Side-chain replacements in a minibinder against a cyclase/dehydrase

Target sequence (cyclase/dehydrase, possibly a single domain): MATIEHSEIIKASPERVFELLRRVEDFADYSDLIRSIDTLGNDRYRWHVRAVGMDWSFDVVVTEIQPPHVLAWESLEGVKNQGRYKLRAVPEGTEVELTLHYDIRNRLMEKAVNKAAKPLVGKVSRQILERVEARLHE

Starting minibinder sequence (84 residues): GAAARRRRMRRIFRLMLKLHRRAENGEEDEDDEDDDVLDDEEEAAFNQGFDLPELKMFAVIAAQYAEDNPKLKKTRRKLIRALQ

The site combines a largely nonpolar helical surface of the target, running from Leu108 to Leu120, with nearby strand and loop residues including Val52, Met54, Trp56, Val79 and Asn106. Binder helices 1 and 2 gather around target Leu108 and Met109, helix 3 spans the site from Val79 to Leu120, and helix 4 meets Val52 and Met54. All structures and binding effects described here are computed rather than measured.

1. The first candidate carries A45L/Y65V. Binder Ala45, in helix 2, touches target Leu108 and makes a backbone hydrogen bond to Asn106, while Tyr65, in helix 3, lies against target Ala116 and Pro119. Predicted binding is weaker, and the starting design remains the current lead. The candidate cannot be placed reliably on the target, and the effects of the two replacements cannot be separated.

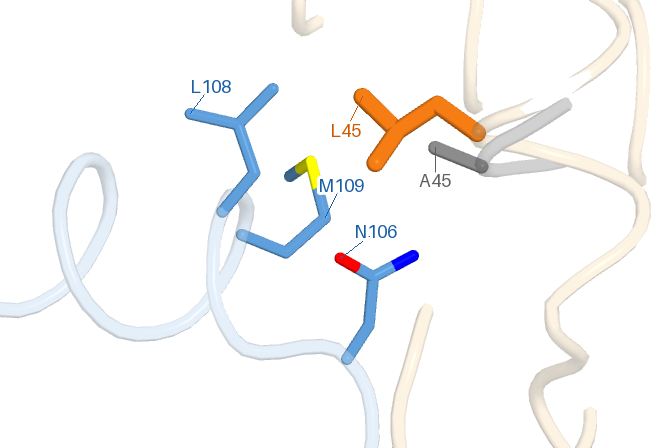
A45L is shown with the old side chain in gray, the new one in orange, and target Asn106, Leu108 and Met109 in blue. The close-ups each come from a single predicted structure, whose polar contacts are dashed; some don't hold up in repeat predictions, and the text doesn't count them.

2. A62V enlarges a helix 3 alanine that only grazes target Ala116. Predicted binding is much stronger, and this candidate becomes the current lead. Val62 rests against target Ala112. Binder Gln64 gains a hydrogen bond to the backbone of target Val52, while binder Glu24 loses its salt bridge to Lys115. The added methyl groups probably fill space left by the target's small alanine side chains.

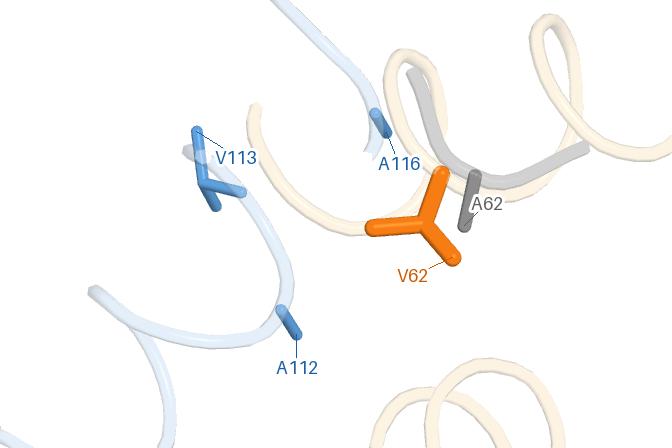
A62V is shown with target Ala112, Val113 and Ala116.

3. F50L replaces a binder loop phenylalanine that contacts target Met109. Predicted binding is essentially unchanged, and the replacement is not kept. Leu50 touches both Met109 and Asn106, and binder Leu55 gains contact with Met109, suggesting that this patch can be covered without an aromatic ring.

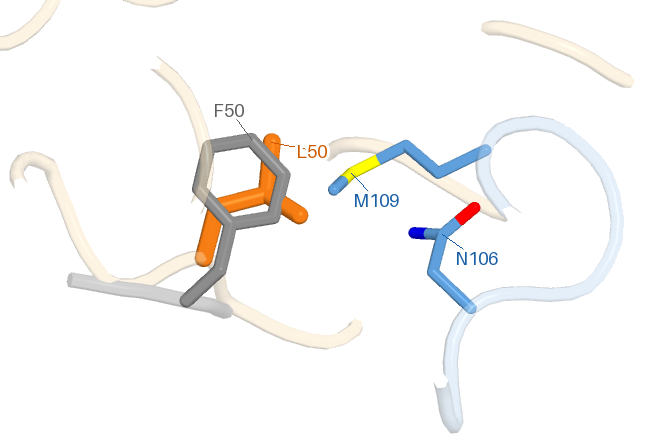
F50L appears beside target Asn106 and Met109.

4. F13Y adds a hydroxyl to a helix 1 phenylalanine that also lies against target Met109. The predicted effect is negative, so the current lead stands. Tyr13 loses that contact and only brushes target Asn106 and Leu108, although binder Val62 now reaches Val113. The hydroxyl may be hard to accommodate in these nonpolar surroundings.

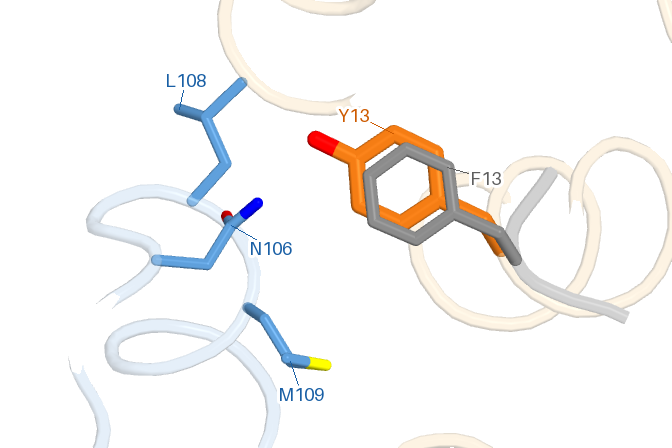
F13Y is drawn with target Asn106, Leu108 and Met109.

5. I80L moves the branch point of a helix 4 side chain that touches target Val52. The modelled interface is about as good as before, and Ile80 stays. Leu80 keeps the Val52 contact, which apparently suits either isomer. Elsewhere, a salt bridge between binder Asp68 and target Lys123 is lost.

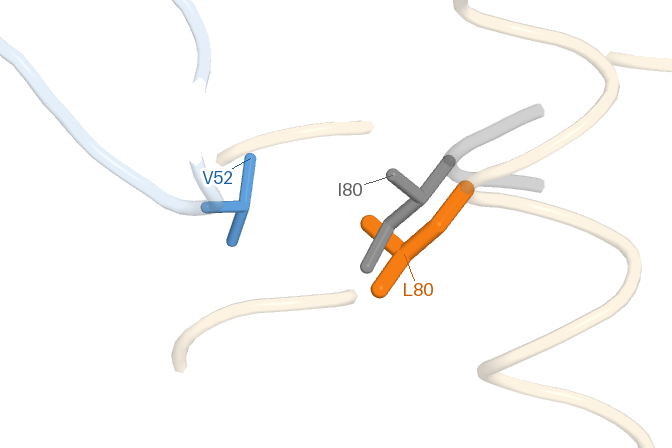
I80L is shown next to target Val52.

6. E54I puts a nonpolar residue in place of a helix 3 glutamate that rests on target Val79. The predicted effect is neutral, leaving the current lead in place. Ile54 touches target Gly78 and Val79, and binder Gln48 and Phe50 gain contacts with Asn106. Loss of the hydrogen bond from binder Gln64 to Val52 may offset these gains.

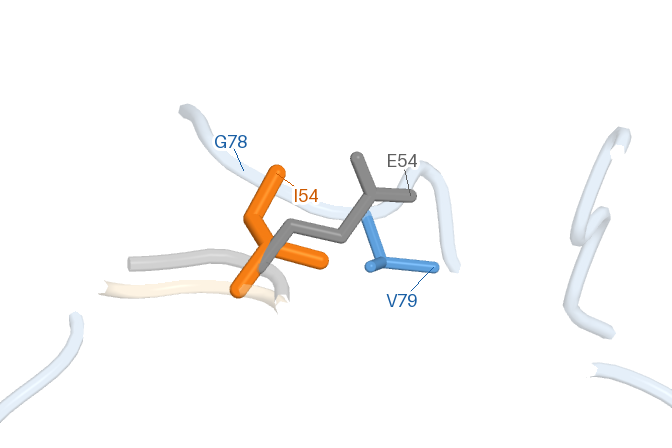
E54I appears with target Gly78 and Val79.

7. Q64E introduces a charge in helix 3, where Gln64 touches target Leu120 and hydrogen-bonds to the Val52 backbone. Predicted binding is about the same, and Gln64 is retained. Glu64 preserves both interactions and adds packing against target Ala51 and Val52, while binder Phe13 loses contact with Met109. The added packing brings no evident net benefit.

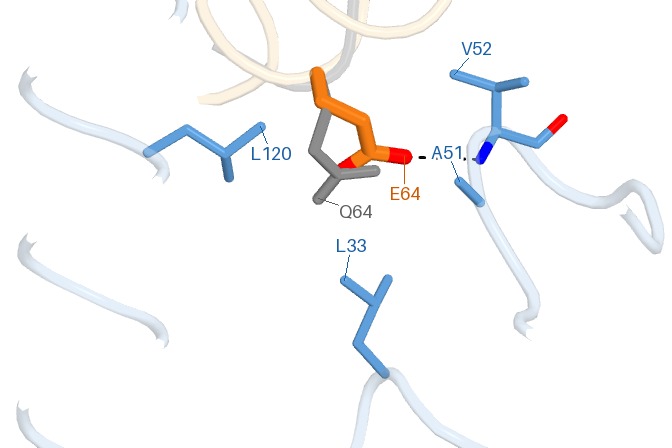
Q64E is shown among target Leu33, Ala51, Val52 and Leu120.

8. A45V alters only the binder alanine that touches target Leu108 and bonds through its backbone to Asn106. The modelled interface deteriorates sharply, and the candidate is dropped. Val45 contacts both residues but lacks the hydrogen bond, and binder Val62 loses contact with Ala112. Extra bulk probably prevents a close backbone approach, which would also fit the result with leucine in candidate 1.

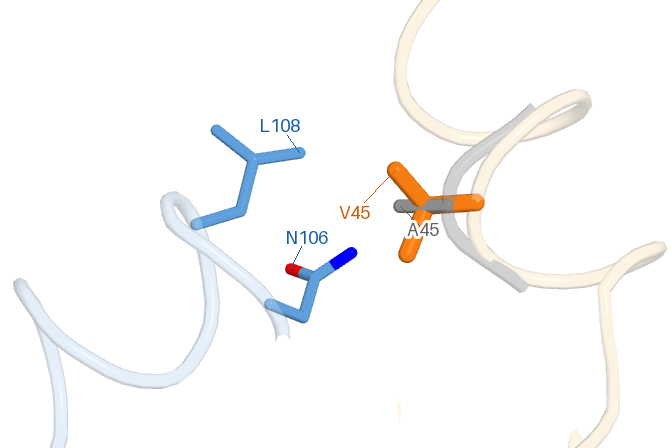
A45V is drawn beside target Asn106 and Leu108.

9. V60A trims a helix 3 valine that contacts target Val52 and Trp56. Predicted binding is improved, and V60A joins A62V in the current lead. Ala60 retains only the Trp56 contact, and binder Met57 loses contact with Val79. These losses do not explain the gain, though alanine's greater preference for helices may contribute.

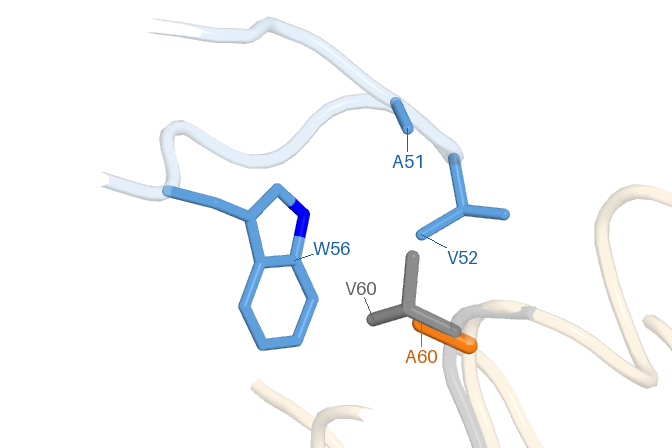
V60A is shown with target Ala51, Val52 and Trp56.

10. Q64E returns, now alongside Ala60, with binder Gln64 still touching target Leu120 and bonding to the Val52 backbone. Predicted binding is again effectively unchanged, and the replacement is left out. Glu64 keeps both interactions and also lies against Val52, so the position appears to accept either amide or acid.

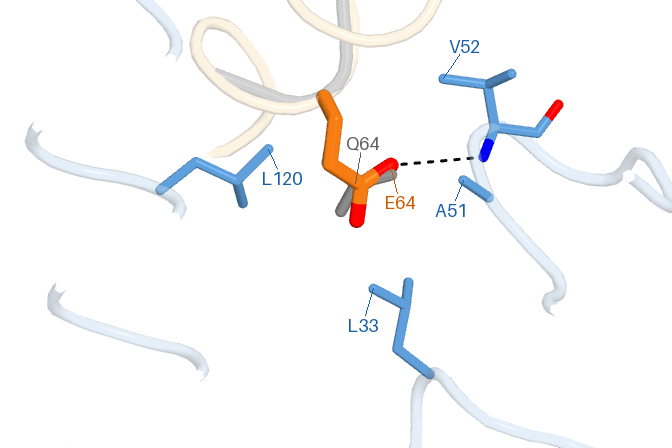
Q64E appears with target Leu33, Ala51, Val52 and Leu120.

11. K56P places proline in helix 3, where lysine lies against target Trp56. The replacement is computed to be neutral and is not carried forward. Pro56 still touches Trp56. Binder Glu54, Leu55 and Met57 gain contacts with target Gly78, Met109 and Trp56, respectively, while binder Phe50 loses Met109. Proline may be tolerated because it falls early in the helix.

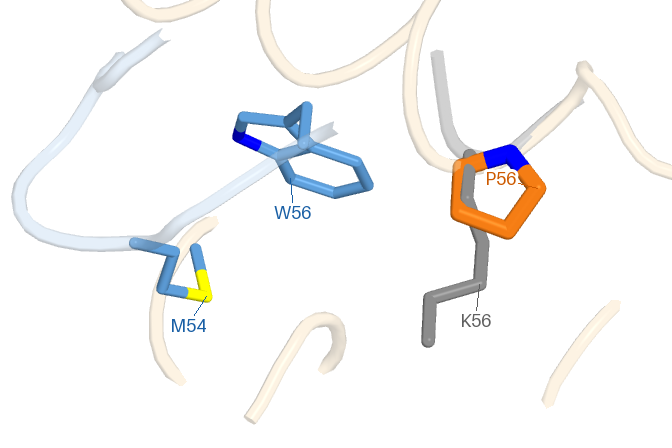
K56P is drawn with target Met54 and Trp56.

12. F46R/E54L replaces Phe46 in helix 2, which skims target Asn106, and Glu54 in helix 3, which contacts Val79. Predicted binding is greatly reduced, and neither replacement is kept. Leu54 still touches Val79, but Arg46 finds no stable partner on the target. The binder shifts, and its Met16 and Leu17 lose target Met109 and Leu108, respectively. The earlier tolerance of Ile54 points toward Arg46 as the cause, but no candidate isolates it.

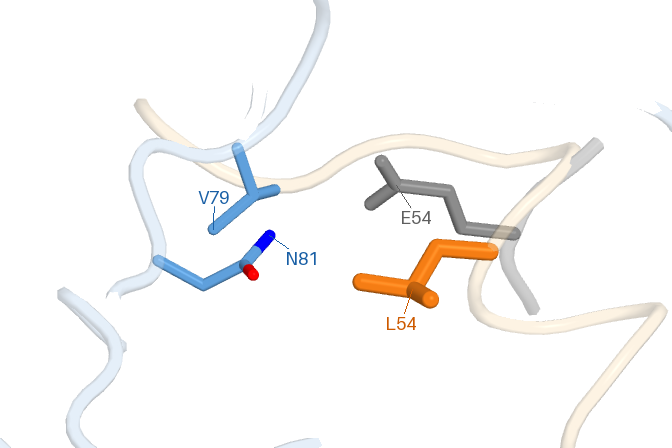
E54L is shown with target Val79 and Asn81, the old binder overlaid on the new pose.

13. F58A/Y65A removes two aromatic rings from helix 3. Phe58 contacts target Val79, Ile104, Met109 and Val113, and Tyr65 contacts target Ala116 and Pro119. Predicted binding is stronger, and both replacements enter the current lead. Ala58 keeps only Met109 and Ala65 only Ala116. Binder Glu54 trades Val79 for Gly78 and Met109, Leu55 gains Met109, and Ile61 loses Ala116. Smaller side chains may let the helix settle better, though neither replacement can be credited alone.

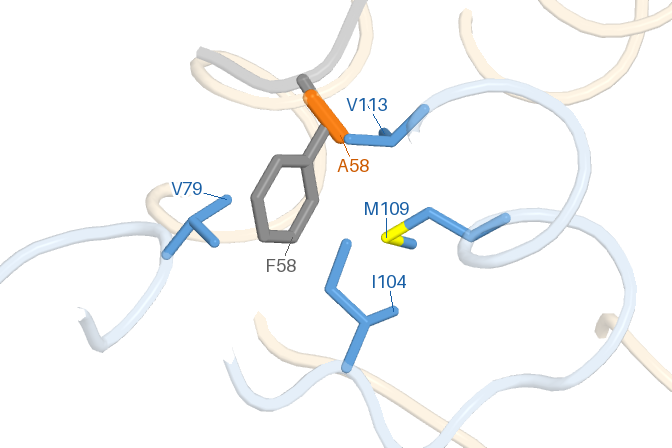
F58A appears among target Val79, Ile104, Met109 and Val113.

14. L83R puts a charged residue in helix 4, where leucine touches target Met54. The predicted effect is strongly negative, so Leu83 stays. No dependable bound arrangement emerges from which to read new contacts. Arginine is plausibly a poor substitute for leucine against a nonpolar methionine.

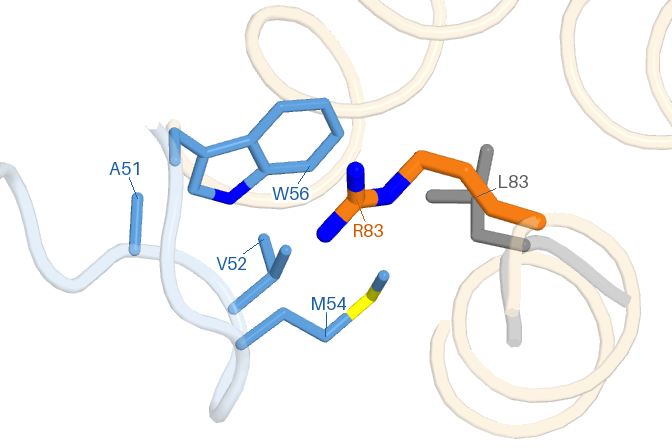
L83R is overlaid on the earlier design's pose, with target Ala51, Val52, Met54 and Trp56.

15. M16Y replaces a helix 1 methionine that lies against target Met109. Predicted binding is far weaker, and the current lead holds. The candidate's position on the target is uncertain, but a rigid, hydroxyl-bearing ring may not fit where flexible methionine does.

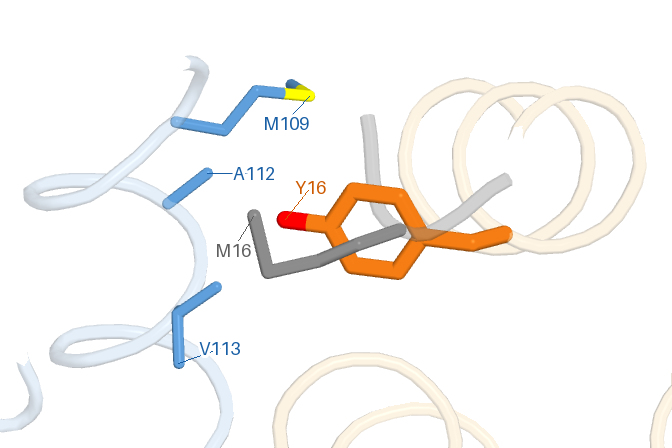
M16Y is shown with target Met109, Ala112 and Val113.

16. L83V shortens the helix 4 leucine that contacts target Met54. The replacement is computed to be highly unfavorable and is discarded. Val83 still touches Met54, but binder Glu41 loses its salt bridge to Arg107, and binder Glu54 and Leu55 lose Met109. Together with L83R, this suggests that the position depends on leucine's length and shape, since nonpolar character alone is insufficient.

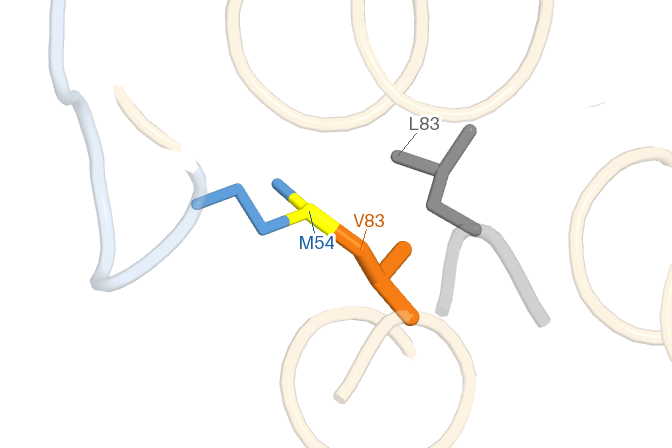
L83V is drawn next to target Met54.

17. H20Q/F50I replaces His20 in helix 1, which touches target Ala112 and Lys115, and binder Phe50, which touches Asn106 and Met109. Predicted binding is little changed, and neither replacement is adopted. Gln20 adds target Ala116, while Ile50 keeps only Met109. Binder Glu24 regains its salt bridge to Lys115 and Phe13 reaches Leu108, but binder Glu54 and Met57 lose Gly78. The gains and losses may cancel.

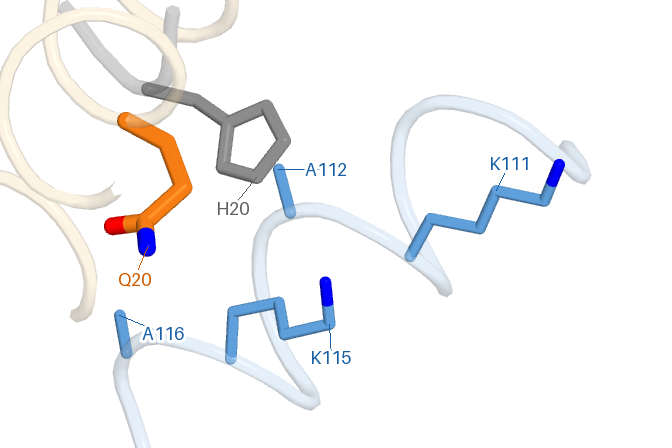
H20Q appears with target Lys111, Ala112, Lys115 and Ala116.

The best design overall is candidate 13, which carries F58A/V60A/A62V/Y65A. Its interface is modelled with confidence, and its predicted binding is much stronger than that of the starting design.

Final sequence: GAAARRRRMRRIFRLMLKLHRRAENGEEDEDDEDDDVLDDEEEAAFNQGFDLPELKMAAAIVAQAAEDNPKLKKTRRKLIRALQ

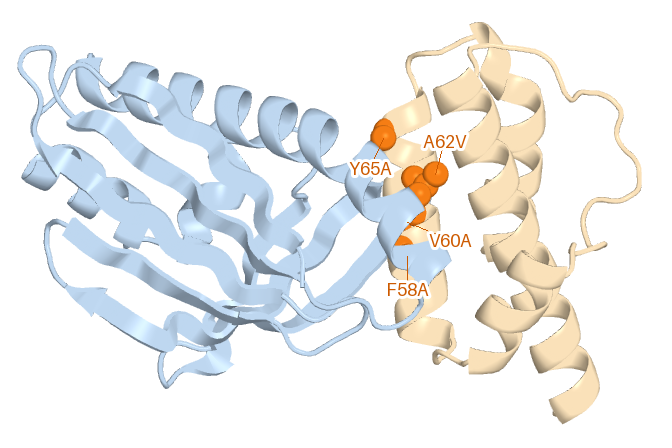
The final complex shows the target in pale blue and the binder in pale orange, with side chains that differ from the start as orange spheres.

Against this target, the predictions favor a compact, nonpolar face on binder helix 3. Valine at position 62, facing target Ala112 and Ala116, gives the largest predicted gain from one replacement. Alanine is favored at 60 and, as a pair, at 58 and 65, even though these alanines touch less of the target than the residues they replace. Around that helix, the predictions favor Ala45 for its backbone bond to target Asn106, Met16 against target Met109, Leu83 against target Met54, and phenylalanine over tyrosine at 13.

Other binder positions appear more permissive: 50 accepts phenylalanine or leucine, 54 glutamate or isoleucine, 56 lysine or proline, 64 glutamine or glutamate, and 80 isoleucine or leucine. The predictions argue against added bulk at 45, tyrosine at 13 or 16, arginine or valine at 83, and the F46R/E54L pair.